User: The target is an oxidoreductase-like domain-containing protein from Betaproteobacteria: MPAVTEPLLADLPAARATFDALQRRARDAGVVLRAPPPEPVGCCGRGCNGCVWEGFYAAATWWRDDALQQLDG

The starting design is an 80-residue minibinder: NRMVRFIKRQIRLLKIMLKDPEISADYIEQMVELLKEALRRELRKNRGNKRIIRRLRKLRKRMKKVEKELEKKKAREAAQ

Co-folded model of the target and the binder:
């Protein structure tokens, strides 16, 4: 089950918006965040099995939670 | 432990990616570095919980095997 406090990131526009928003907040606060997970390349959304995108979205969700801890703590 | 499940699943996915010639070793390396950091953080967070630390150390050993396979893939790509 996903974490109760935050929804899972499950689509690319949501992941990109999250990366941009939190990186912006970090810049304004003088906090250095680790790089977000790289977007998959070389796979089409149909032709690559879902494991690459599944892995990316799970990592993006973890990255968001980690960034929020740095920014809110 | 949700983080143990997350790390286990990511390791499984990394192994699949390592076998896929369409996925570059550079991409996989970036994902591996993120997962190593998540594992380090979880080890620190669970200091004193022997059950969880034992599980995380097993996952760390699996990660080292993934890193070895990554180096082999990097070498194959460099030879091409």
């Amino acid at each position: 089950m996903p974490a109760v406090t935050e929804p899972l990131l499950a689509d690319l526009p949501a992941a990109r918006a999250t990366f941009d928003a939190l990186q912006r907040r970090a810049r304004d606060a003088g906090v250095v965040l680790r790089a977000p997970p790289p977007e998959p390349v070389g796979c089409c959304g149909r032709g690559c099995n879902g494991c690459v995108w599944e892995g990316f979205y799970a990592a993006a969700t973890w990255w968001r939670d980690d960034a929020l801890q740095q920014l809110d703590g | 432990n949700r983080m143990v499940r997350f790390i286990k699943r990511q390791i499984r996915l990394l192994k699949i990616m390592l076998k896929d010639p369409e996925i570059s070793a550079d991409y996989i390396e970036q994902m591996v570095e993120l997962l190593k950091e998540a594992l380090r953080r979880e080890l620190r967070k669970n200091r004193g919980n022997k059950r969880i630390i034992r599980r995380l150390r097993k996952l760390r050993k699996r990660m080292k095997k993934v890193e070895k396979e990554l180096e082999k893939k990097k070498a194959r790509e460099a030879a091409q």

Where do they meet?

Expert: Binder helix 1 lies along the target's helical residues from V52 to W62 and reaches the neighboring C51. Helix 2 covers the target's proline-rich loop, P37 to P40, shares W62, and forms salt bridges with R34 and D66. All structures and binding changes here are predictions, not measurements.

User: Is the M3F, F6L variant predicted to bind less well than the starting design?

Expert: Yes, far less well. In helix 1, M3 and F6 both rest against target W62, and F6 also meets A58. The changes move an aromatic ring one turn along the helix, which may spoil that fit, but no reliable pose emerges to show it.

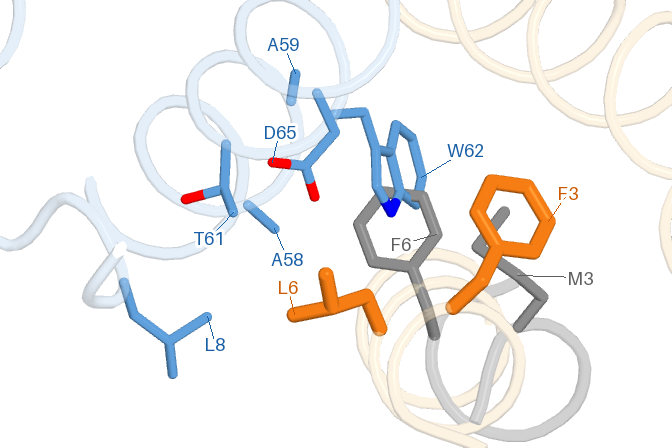
M3F and F6L near target A58 and W62, with old side chains gray, new ones orange and target residues blue. Throughout, dashed lines are the polar contacts of just the one model drawn; the text follows the consensus of the predictions, so the two can differ.

User: Should we expect looser binding after Q10N and K45R?

Expert: Yes, much looser in the prediction. Binder Q10 hydrogen-bonds to the backbone of target G55, while K45 has no lasting partner. Asparagine is one carbon shorter and might not reach, though the variant's placement is uncertain.

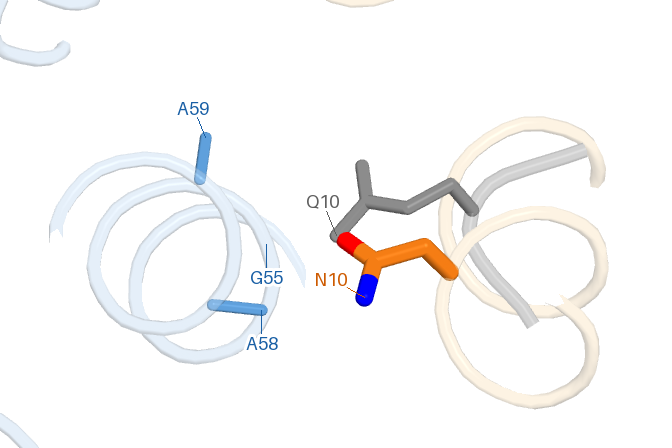
Q10N beside target G55, A58 and A59.

User: Does the F6I, Y27W, K45R variant retain, exceed or fall short of the starting design's predicted binding?

Expert: It falls short. Binder Y27, in helix 2, lies across target P38, E39 and P40 and hydrogen-bonds to the P38 backbone. That ring grows while the one facing target W62 disappears. Without a dependable pose, the cause stays open.

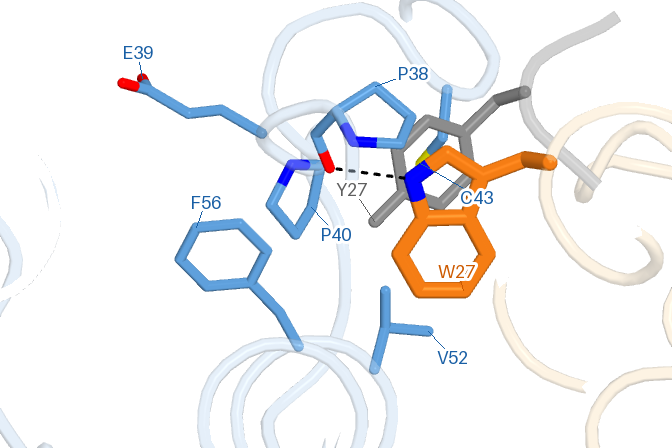
Y27W with target P38, E39, P40 and V52.

User: Does the Q10N, E37L variant show enhanced affinity in the prediction?

Expert: No, computed affinity is greatly diminished. Leucine cannot keep binder E37's salt bridge to target R34, and Q10N shortens the side chain that bonds to target G55. Either could matter, and the new contacts are unresolved.

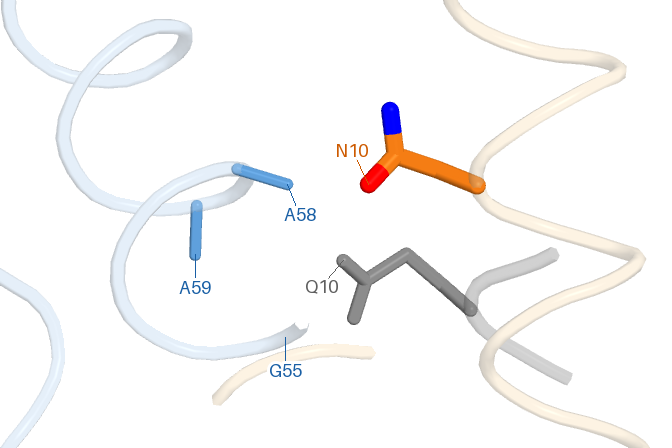
Q10N and the target's G55, A58 and A59.

User: Is predicted binding lost with M17Q and K45R?

Expert: No, it's roughly preserved. Binder Q17 keeps methionine's contact with target V52, and its amide adds a hydrogen bond to the C51 backbone. Binder R45 bonds to target Q69, but binder R41 stops doing so, which looks like an even trade. The starting design remains the current lead.

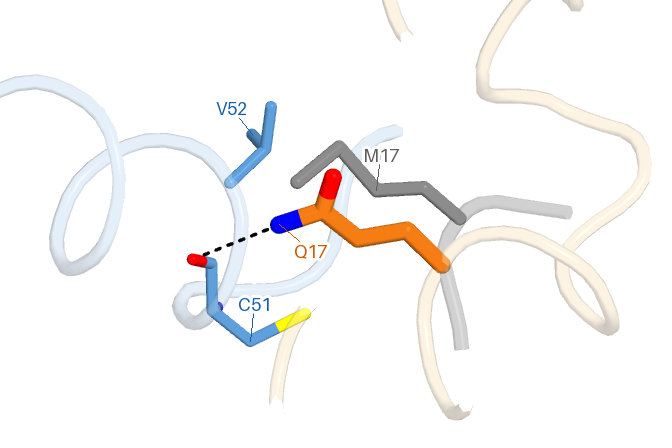
M17Q next to target C51 and V52.

User: True or false: Y27V with M31F strengthens predicted binding.

Expert: False; it gets much weaker. Both original helix 2 residues lean on target P38. Valine may be too small to span that loop, or phenylalanine too rigid to replace methionine, but there is no trustworthy pose to check.

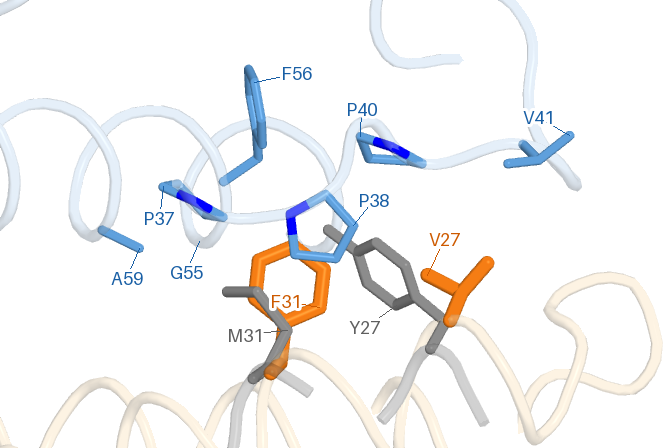
Y27V and M31F among target P37, P38, P40 and F56.

User: Is the Y27E, R41K variant predicted to bind less well than the current lead?

Expert: Yes, far less well. Y27E replaces a ring with a negative charge near target E39, and lysine may not reproduce binder R41's links to target D66 and Q69. Both explanations are tentative, since the complex is poorly defined.

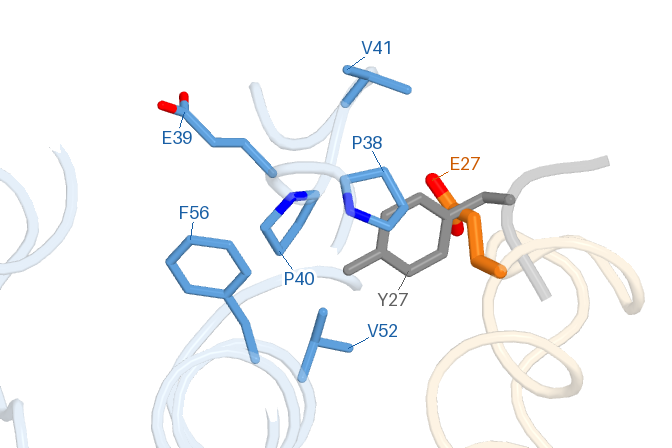
Y27E facing target P38, E39 and P40.

User: Should we expect the target to be held less tightly after L14Y and E37L?

Expert: No, more tightly by prediction, and this becomes the current lead. Binder L37 gives up the salt bridge but packs against target R34 and W62, suggesting that nonpolar contact with arginine's long stem can serve instead. Position 14 in helix 1 has no stable target contact before or after, yet its contribution cannot be excluded.

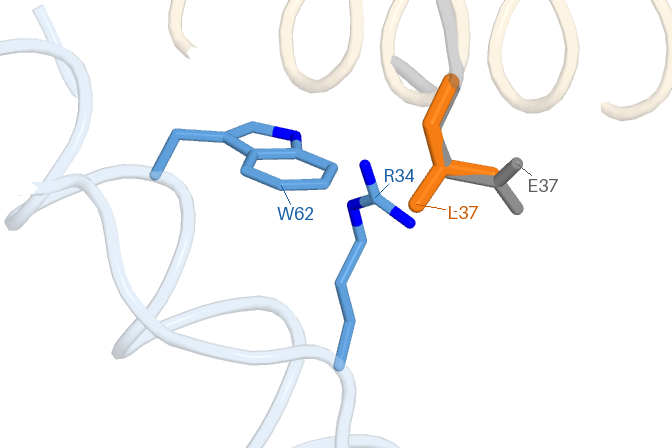
E37L alongside target R34 and W62.

User: Does the I23F, Q30I, R41H variant retain, exceed or fall short of the current lead's computed binding?

Expert: It falls short. F23, in the binder's loop, makes fuller contact with target V52, and binder I30 reaches target P37 as well as P38. However, binder H41 loses the salt bridge to target D66 and meets M1 instead. The pose also shifts, pulling binder M17 and Y27 off target V52, so the losses may outweigh the added packing.

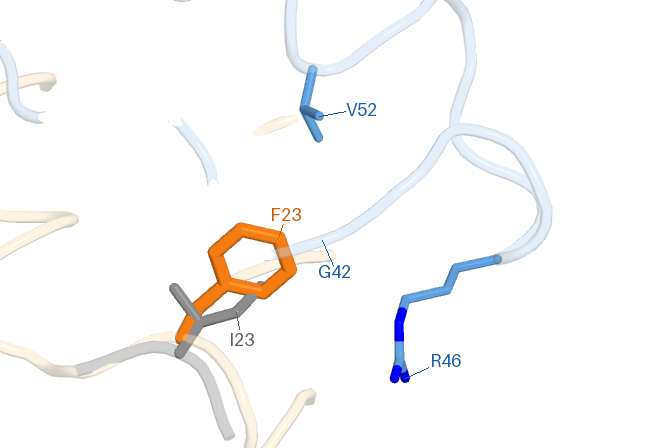
I23F near target G42, R46 and V52, with the old binder laid onto the new pose.

User: Does the Q10N, Y27W variant show enhanced predicted affinity?

Expert: No, it is sharply diminished. Binder N10 loses the hydrogen bond to target G55 and only grazes that helix. Binder W27 keeps the bond to target P38 but leaves E39. Elsewhere, binder R41 approaches target R34, where like charges may repel.

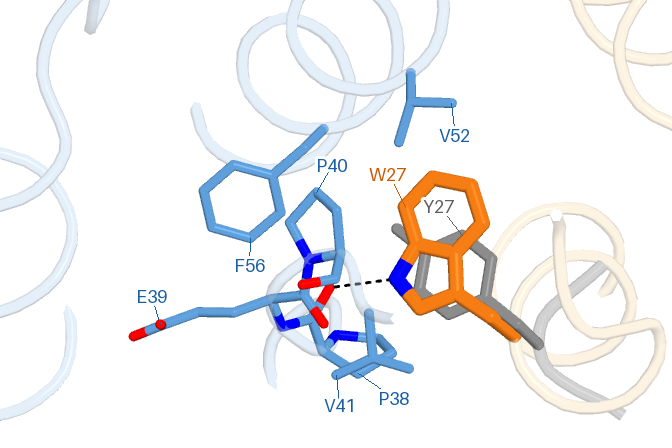
Y27W amid target P38, P40, V52 and F56.

User: Is modelled binding lost with Y27W and K45R?

Expert: No, it's gained, and both changes join the current lead. The broader ring of binder W27 leaves target E39, keeps P38, P40 and V52, and adds F56. Binder R45 merely brushes target T5, while binder Y14 now hydrogen-bonds to the target's G55 backbone. This hints that the previous variant's trouble lies with Q10N, although K45R differs too.

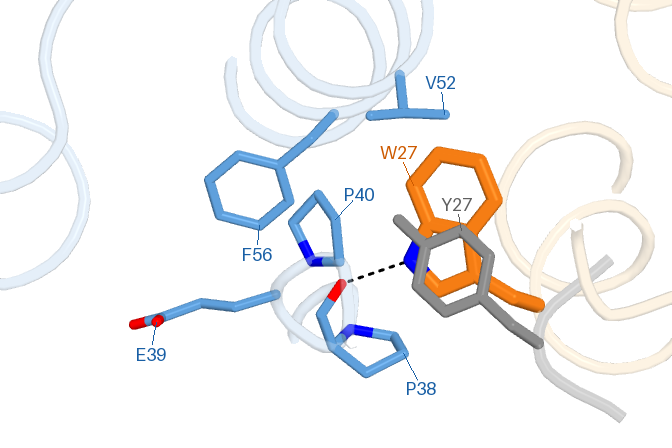
Y27W shown with target P38, E39, P40, V52 and F56.

User: True or false: Q10N with M17Q strengthens computed binding.

Expert: False; it gets far weaker. In the current lead, Q10 hydrogen-bonds to target E54 and touches A58 and W62; asparagine keeps only W62. Binder Q17 trades packing against target C51 and V52 for a backbone hydrogen bond, and binder Y14 no longer packs against target G55. Helix 1 plausibly loses too much close contact.

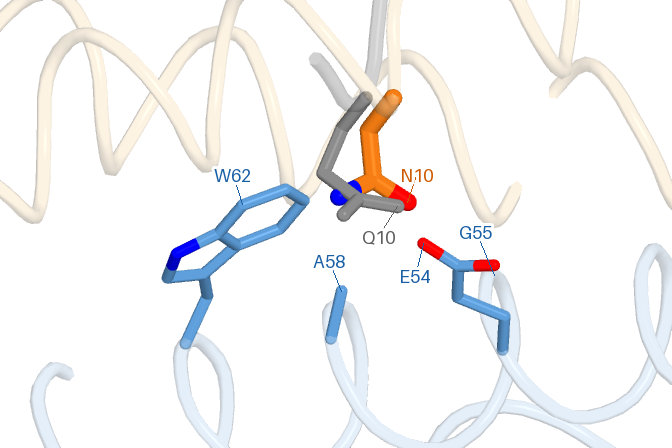
Q10N near target E54, G55, A58 and W62.

User: Is the F6I, Q10N, Q30E variant predicted to bind less well than the current lead?

Expert: No, it is predicted to bind better, and all three changes are kept. Binder I6 retains only target L8, binder N10 only target W62, and binder E30 stays on target P38. Binder M3 gains target W62, but the binder's Y14 and W27 lose target G55 and F56, respectively. These contacts don't explain the gain. The effect of Q10N may depend on the changes accompanying it.

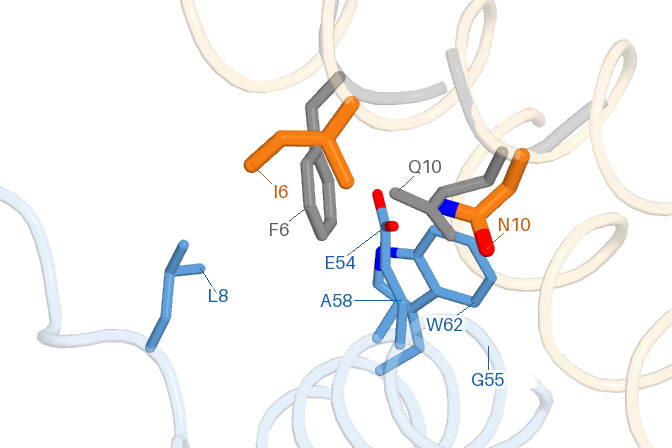
F6I and Q10N with target L8, E54, A58 and W62.

User: Should we expect looser binding after A38Y and R44L?

Expert: Yes, far looser in the prediction. In helix 2, little A38 sits against target W62, and R44 hydrogen-bonds to target Q69. Tyrosine may crowd the first site, and leucine's side chain cannot make that bond, though no clear pose separates these effects.

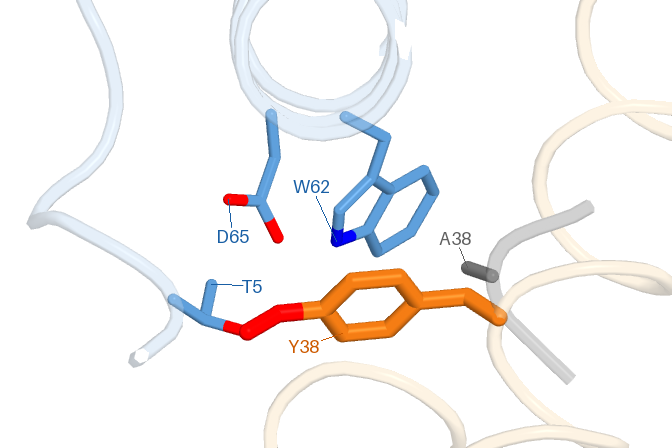
A38Y beside target T5, W62 and D65.

User: Does the R2V, W27L variant retain, exceed or fall short of the current lead's predicted binding?

Expert: It falls short. Binder V2 no longer reaches target L8. Binder L27 still touches target P38 and P40 but loses V52 and the backbone hydrogen bond, while binder M31 slides from target P37 and P38 to G55 and F56. Shorter reach at either changed position could be responsible.

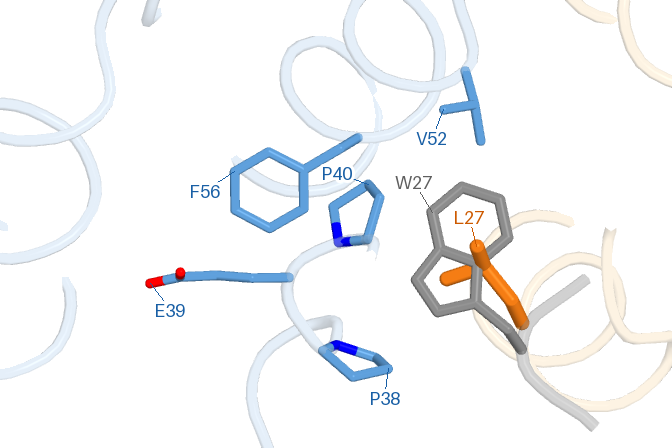
W27L with target P38, P40 and V52.

User: Does the I7L, L34V variant show enhanced computed affinity?

Expert: No, it is greatly diminished. Binder I7 only skims target W62, whereas binder L34 nestles among target P37, A59 and W63. Valine is shorter and less suited to a helix, making L34V the likelier cause, but it is not isolated and the pose is unreliable.

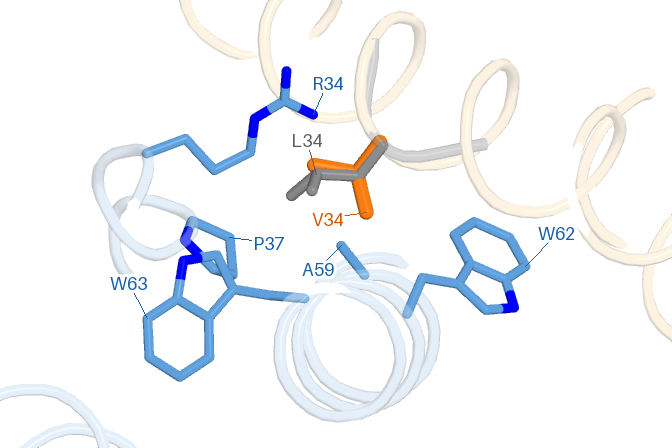
L34V near target P37, A59 and W63, with the variant laid onto the earlier design's pose.

User: Which design comes out best overall?

Expert: The one carrying F6I, Q10N, L14Y, Y27W, Q30E, E37L and K45R: NRMVRIIKRNIRLYKIMLKDPEISADWIEEMVELLKLALRRELRRNRGNKRIIRRLRKLRKRMKKVEKELEKKKAREAAQ

It is predicted to bind far better than the start, with a confidently modelled interface.

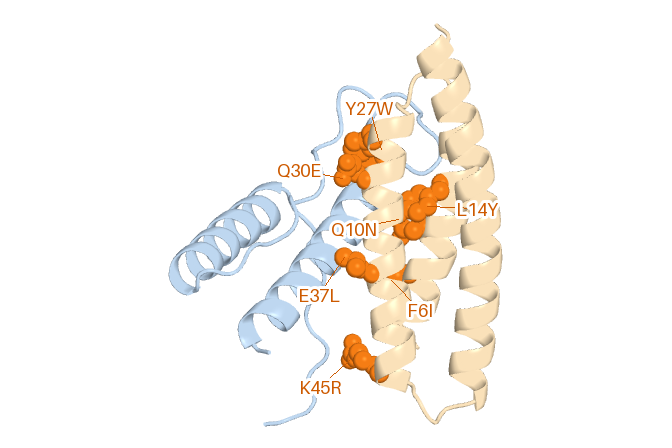
The final complex, with the target pale blue, the binder pale orange and side chains that differ from the start as orange spheres.

User: What does this target want from a binder?

Expert: The predictions favor broad coverage of two patches. At the target's proline-rich loop, they favor a large aromatic at binder position 27 that can hydrogen-bond to the target's P38 backbone, supported by binder E30, M31 and L34. Target W62 is surrounded by the binder's mostly nonpolar M3, N10, L35 and small A38.

Around these patches, hydrophobic binder residues M17 and I23 cover target V52, and L37 lies against target R34. Long, positive side chains suit the polar edges, where binder R9, R41 and R44 pair with target E54, D65 and Q69, respectively.

The predictions disfavor variants with a nonaromatic residue at binder position 27, a shorter one at 34, a bulky one at 38, or a replacement for R41 or R44. Q10N is favored only alongside F6I and Q30E. Because every variant combines changes, these preferences are best carried over as combinations.